Substitutions in a minibinder against ribosome-binding factor A

A lone tyrosine marked the binding site on ribosome-binding factor A from Bacillota. It lay on a strand near a glutamate and a lysine, while much of the remaining site ran along a helix rich in isoleucine and glutamate. All structures and outcomes here were model predictions, and experiments might show different effects on binding.

Target sequence: MNIKRVRRISSEIKKVISSSIINSLKDPRIDKLNVSVTEVKVTNDLSFATVYIAVIGDDEKKKQTLEGLNKAKGFLKKQIGENVDLRHVPQLIFKIDETSEQSMHIENLIKSIHEENHNEN

Starting minibinder, 89 residues: SLDDLGNLTEEEWSEHFKAIGAAVERYLKKYRKGELSRRGKRRLQRALRRWAQALTRAAKAMIKRADPGAARRLRIFRRTLIRLAEALA

In silico complex, binder last:
């Protein structure tokens, strides 16, 4: 499969999953205001789609989010099959985007430095 | 060490990023308490720049491997470390 088709499929799957999290999934383990899809990587043979998830929250929130998304795999695959032009729907793998989470954590620490410097002489 | 980041999987990167984040947090706790010496502060700034250089090399490796999403995530983390080094200056 060529790289342009792989990129298009990845983008379309990302849109479907993101929309489903916001508009369709009702599982309380998925806190839609604190969850986002940051990237989808699809294998060239369409066997797997790895879905990277950024979660604002502690380790328990991340665990609950992954459990909710894993329970929703059947629904999400159905939505992908209906909305993306594919020969077959890849298996979904959900992973936490640890890089984005660590970046956000360090940005918050930087804010605390600036607040201390602003308040001190 | 982060010298071979370009040879690691993203799962292996997760452990390195957690370790970097923990190290940064420990130094910043000392900084807030006024317990971080001038030498300790310079040591942290040098480490942040060294980590940023390793992340630059890793991001270039991800581009060569046709993984621009990983490269983007690595460049964002690098930028955050540089901004921290600047905030400590």
């Amino acid at each position: 499969m060529n790289i342009k088709r792989v990129r298009r499929i990845s983008s379309e799957i990302k849109k479907v999953i993101s929309s489903s999290i916001i508009n369709s999934l009702k599982d309380p383990r998925i806190d839609k205001l604190n969850v986002s899809v940051t990237e989808v990587k699809v294998t060239n043979d369409l066997s797997f789609a790895t879905v990277y998830i950024a979660v604002i929250g502690d380790d328990e929130k991340k665990k609950q989010t992954l459990e909710g998304l894993n329970k929703a795999k059947g629904f999400l695959k159905k939505q992908i099959g209906e909305n993306v032009d594919l020969r077959h729907v890849p298996q979904l793998i959900f992973k936490i985007d640890e890089t984005s989470e660590q970046s956000m954590h360090i940005e918050n620490l930087i804010k605390s430095i600036h607040e201390e410097n602003h308040n001190e002489n | 060490s982060l010298d071979d980041l370009g040879n690691l999987t993203e799962e292996e990167w997760s452990e390195h990023f957690k370790a970097i984040g923990a190290a940064v947090e420990r130094y910043l706790k000392k900084y807030r308490k006024g317990e971080l010496s001038r030498r300790g502060k310079r040591r942290l700034q040098r480490a942040l720049r060294r980590w940023a250089q390793a992340l630059t090399r890793a991001a270039k490796a991800m581009i060569k491997r046709a993984d621009p999403g990983a490269a983007r995530r690595l460049r964002i983390f690098r930028r955050t470390l540089i901004r921290l080094a600047e905030a400590l200056a």

The starting binder met the target mainly through helices 1 and 3. Each mutant was made from, and compared with, the best design so far, called the current lead. Residues belong to the binder unless labelled as the target's.

The first mutant combined A19G and Y31R in helix 1, and its predicted affinity improved over the starting design. Position 19 made no stable target contact in either form. Y31 had rested against target I113, whereas R31 hydrogen-bonded to target N117, and V24 and E25 gained packing against target L109. This polar end of the target helix may have been a poor setting for tyrosine, but neither substitution could be credited alone. Both were carried forward.

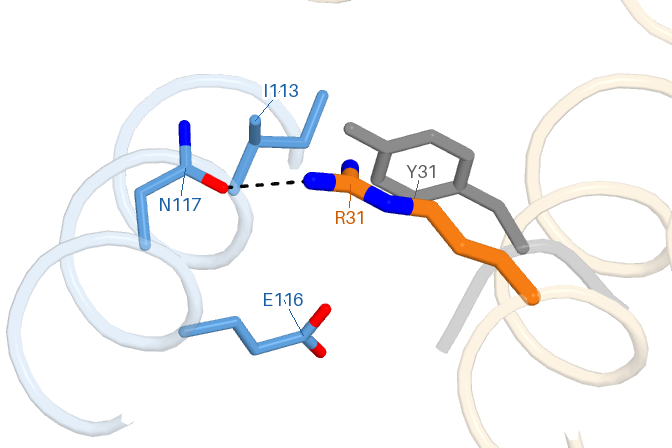
Y31R with target I113, E116 and N117, the old binder overlaid on the new pose; the old side chain is gray, the new one orange and target residues blue. Only one of the repeated predictions is pictured each time, with dashes for its possible hydrogen bonds; the text goes by what most predictions agree on, which may be fewer bonds.

The E10T and E25M mutant, also in helix 1, was dropped as a weaker predicted binder. E10 had hydrogen-bonded to target T99, despite lying near the like charge of target D97, and the shorter threonine held no contact. M25 still touched target L109 but lacked the glutamate's hydrogen bond to target H105. Either lost bond could have contributed.

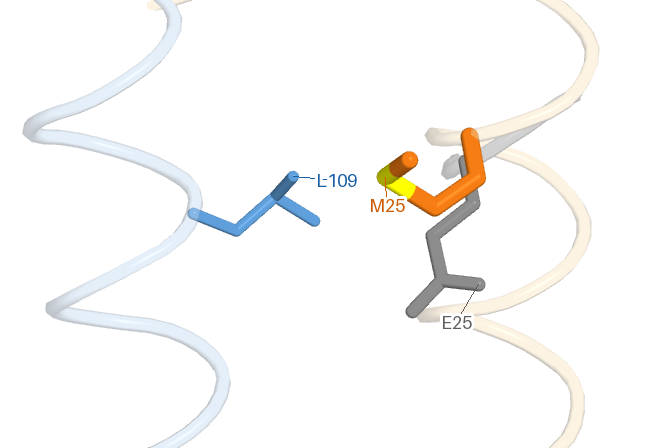
E25M with target L109, the old binder overlaid on the new pose.

According to the model, A70E in helix 3 likely enhanced binding, and it was kept. The alanine had made no lasting contact, and the glutamate only grazed target E39, a like charge, so local contacts did not explain the gain. Elsewhere, F17 shifted from target T99 to I106, L28 gained target S112 and R31 gained target E116, suggesting a change in how helix 1 was seated.

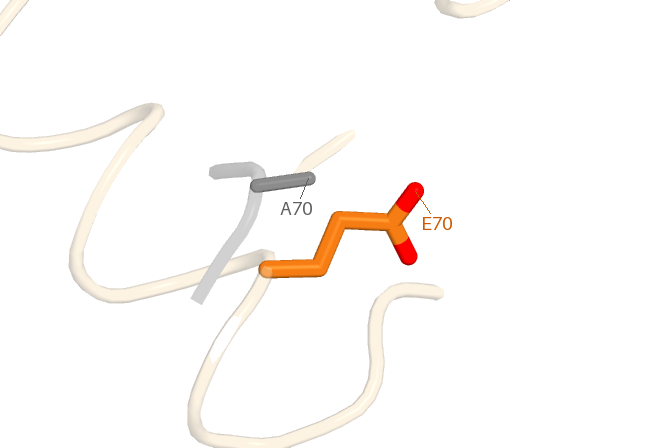
A70E, the old binder overlaid on the new pose, with no target residue near enough to draw.

With R32Y in helix 1 and P68E in helix 3, predicted affinity sank far below the current lead. R32 had lain against target E116 and P68 against target R7, but the mutant could not be placed reliably on the target and was discarded. Removing a positive charge beside a glutamate, or a rigid proline at the start of a helix, might have been responsible.

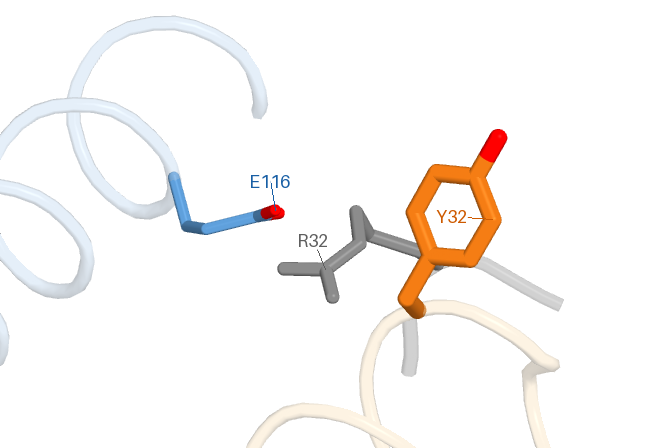
R32Y with target E116.

For G19A and R31A in helix 1 with R72K in helix 3, computed affinity was about retained. Position 19 stayed out of contact. A31 still touched target E116 but lost the hydrogen bond to target N117 and the salt bridge to target E120, while K72 lost the bridge to target D97. New links from binder K41 to target E116 and from Q45 to target N117 may have compensated. The current lead was unchanged.

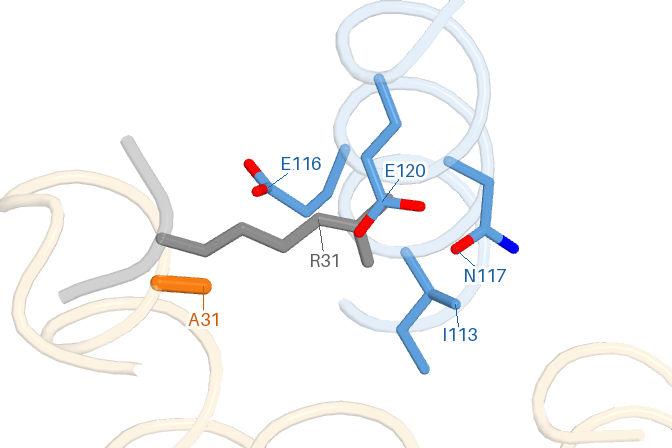
R31A with target I113, E116, N117 and E120.

The R83H mutant brought no clear predicted gain or loss and was not adopted. In helix 3, the arginine had packed against target E107 and formed a salt bridge with it. Histidine hydrogen-bonded to the same carboxylate, apparently an adequate replacement.

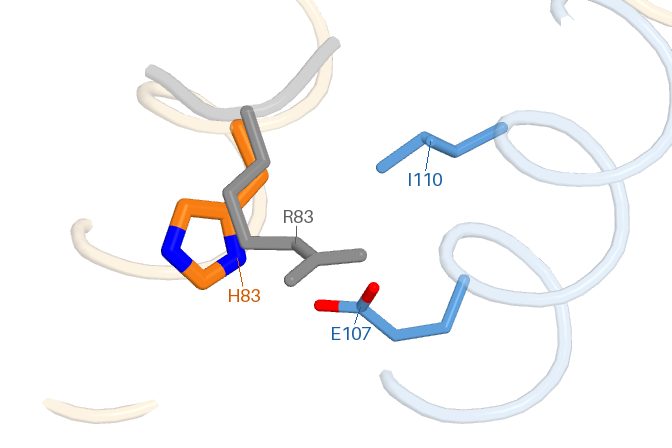
R83H with target E107 and I110.

The model indicated that L84F likely diminished binding greatly. L84, in helix 3, had nestled against target I106 and I110, and the mutant yielded no dependable binding pose. A larger, rigid ring probably fitted these branched side chains poorly, although it was also hydrophobic. Leucine stayed.

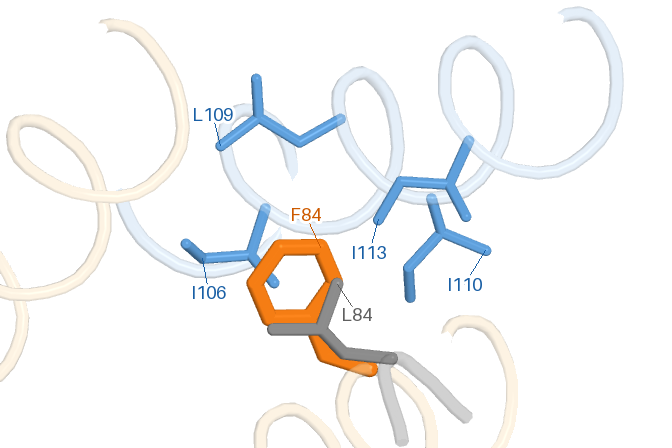
L84F with target I106, L109, I110 and I113.

The L44A mutant's modelled affinity rose above the current lead, which it replaced. Neither leucine nor alanine at this helix 2 position held a contact with the target, so the contacts left the gain unexplained. An indirect effect on packing among the binder's own helices was one possibility.

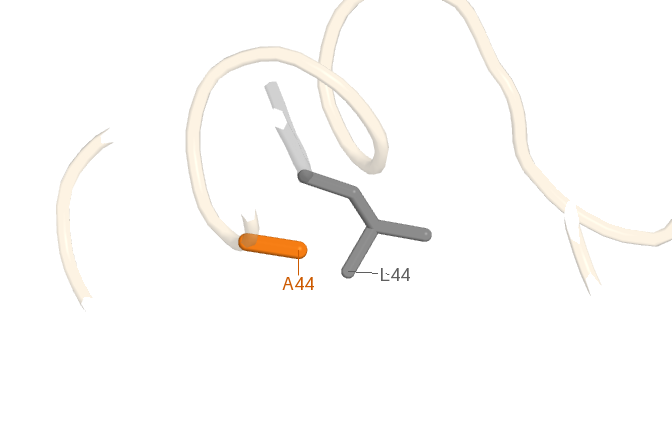
L44A, with no target residue near enough to draw.

For E10L in helix 1 with R73N in helix 3, predicted affinity diminished versus the current lead. E10 had formed a salt bridge with target K41, and leucine offered nothing in its place. R73 had leaned on target Y52, paired with target D97 and hydrogen-bonded to target T99, of which the short, neutral asparagine reached only the last. The loss of charge pairing was a plausible cause, and neither substitution was kept.

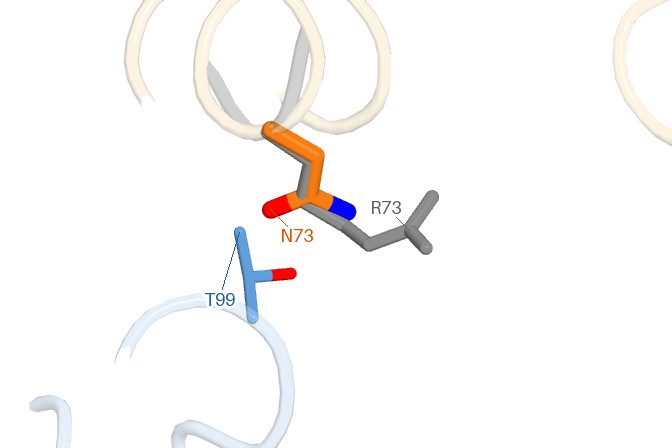
R73N with target T99, the old binder overlaid on the new pose.

The L28Y mutant was dropped, being predicted to bind far worse. In helix 1, leucine had sat against target S112 and I113, whereas tyrosine met target L109 and S112. R31 and R32 also lost their packing against target E116, and binder K41 lost its salt bridge to target E120. The long aromatic side chain may have pushed this end of the interface out of alignment.

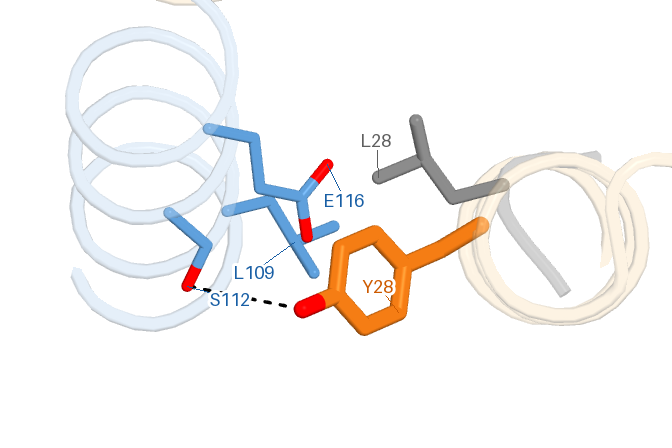
L28Y with target L109, S112 and E116, the old binder overlaid on the new pose.

By the model's account, G69N, F77S and R83K together likely weakened binding. All lay in helix 3. G69 had only brushed target E39, while N69 met target R7, and K83 preserved the salt bridge to target E107. F77 had covered target T99 and Q102, but serine scarcely reached target T99 and S103. Loss of the ring's broad packing surface was a likely contributor, though it was not tested alone. The mutant was set aside.

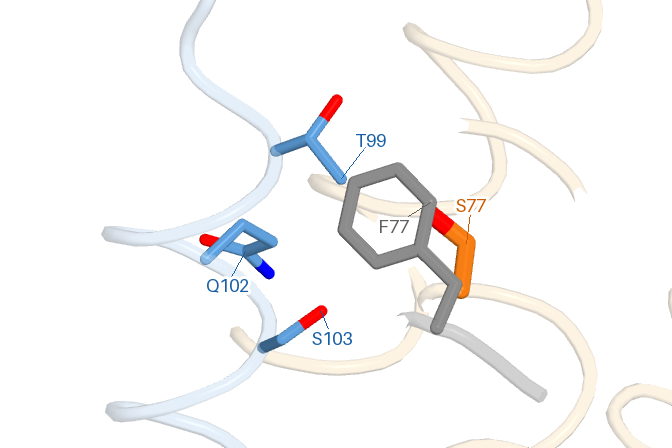
F77S with target T99, Q102 and S103.

With E70W, R73F and L88I, again in helix 3, expected affinity fell far below the current lead. E70 had contacted target K41, R73 had engaged target Y52, D97 and T99, and L88 had touched target I113. No trustworthy pose emerged, so the new contacts were unknown. Aromatic rings may have been poor replacements for charged side chains on this largely polar patch, though the branching of I88 could also have mattered. None was retained.

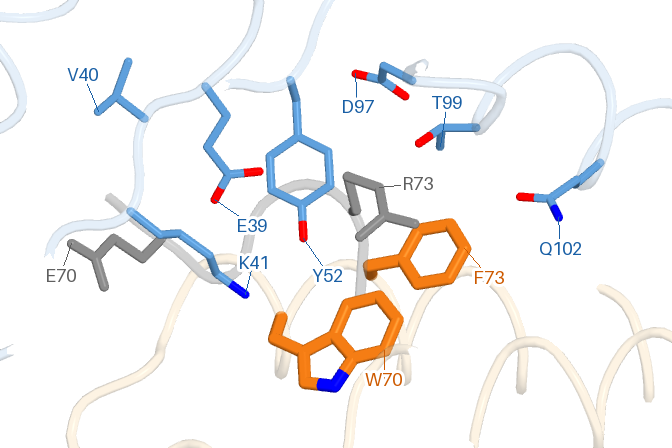
R73F and E70W with target E39, V40, K41, Y52, D97, T99 and Q102, the mutant overlaid on the earlier design's pose.

For L28F, computed affinity declined relative to the current lead, and leucine was kept. Where leucine had met target S112 and I113, the ring met target I113 and E116, and R31 lost its own packing against that glutamate. Together with L28Y, this suggested that aromatic bulk suited the position poorly, with the tyrosine hydroxyl adding to the cost.

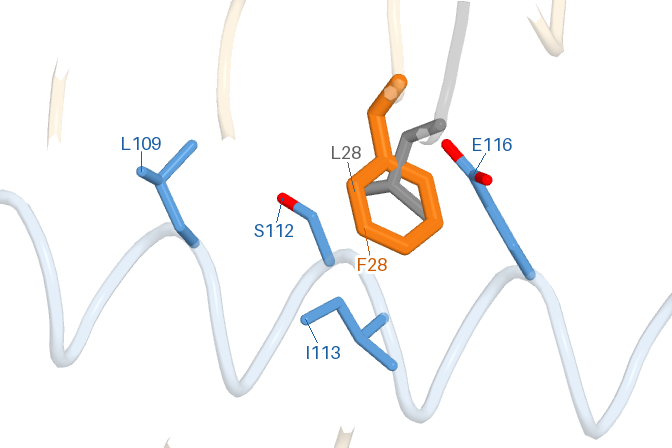
L28F with target L109, S112, I113 and E116.

The W13F, T56V and F77Y mutant was kept as a better predicted binder. Position 13 in helix 1 and position 56 in helix 2 had no persistent target contact before or after. Y77 held its ring against target T99 but left target Q102, which K18 now touched while also forming a salt bridge with target E98. F17 gained target S103. Altered packing within the binder may have settled helix 1 more favorably, but no single substitution could be credited.

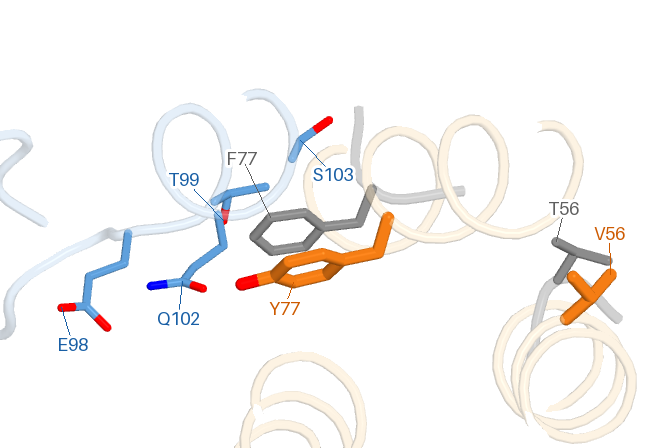
F77Y and T56V with target E98, T99, Q102 and S103.

In the model, R31H likely had little effect on binding, and it was not adopted. Histidine stayed against target E116, lost the hydrogen bond to target N117 and replaced the salt bridge to target E120 with a hydrogen bond. The full positive charge therefore appeared dispensable here.

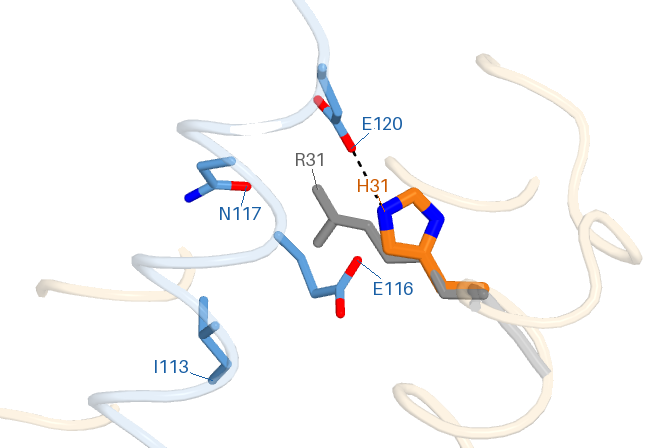
R31H with target I113, E116, N117 and E120.

With L28I and R31A, predicted affinity stayed about level with the current lead. Isoleucine preserved the leucine's contacts with target S112 and I113 and added target L109, consistent with a preference for aliphatic side chains of this size. A31 again kept only target E116 among the arginine's partners, while R32 gained a possibly compensating salt bridge to target E115. Neither substitution was carried forward.

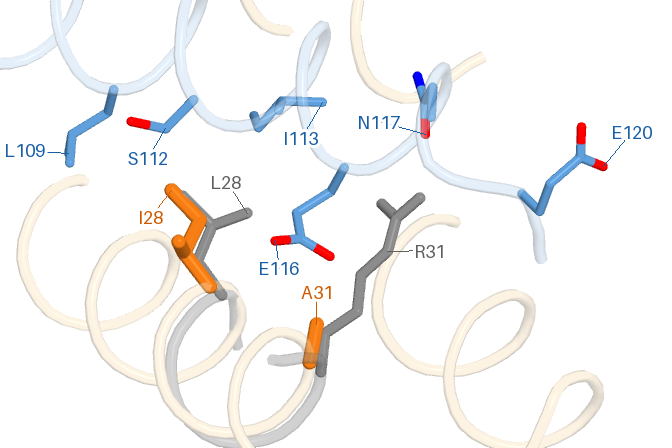
L28I and R31A with target L109, S112, I113, E116, N117 and E120.

The best design overall carried W13F, A19G, Y31R, L44A, T56V, A70E and F77Y. It was predicted to bind far better than the starting design, with a confidently modelled interface.

Final sequence: SLDDLGNLTEEEFSEHFKGIGAAVERYLKKRRKGELSRRGKRRAQRALRRWAQALVRAAKAMIKRADPGEARRLRIYRRTLIRLAEALA

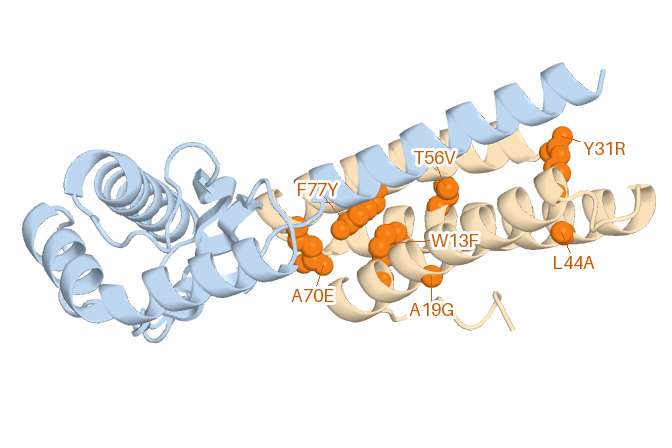
The final complex, with the target pale blue, the binder pale orange and side chains that differ from the start as orange spheres.

The predictions favored a binder that covered the hydrophobic face of the target helix with closely fitting side chains. In the final model, F17 and L84 met target I106, L84 also met target I110, V24 met target L109, and L28, A87 and L88 gathered around target I113. Leucine or isoleucine suited position 28, leucine suited position 84, and the better designs kept an aromatic ring at position 77 against target T99.

Around this core, the favored design matched the target's charges: K18 with target E98, R32 with target E116, binder K41 with target E120, D67 with target K41, R72 with target D97, and R73 with target E39 beside target Y52. E25 hydrogen-bonded to target H105, and T80 to target S103 and E107. Position 83 accepted arginine or histidine opposite target E107, and position 31 tolerated arginine, histidine or alanine. Positions without target contacts also deserved attention, as L44A showed. The predictions argued most directly against aromatic rings at positions 28 and 84. Less certainly, since these changes came only in combinations, they disfavored shrinking position 77, replacing P68, and removing the charge from E10, E25, R32 or R73.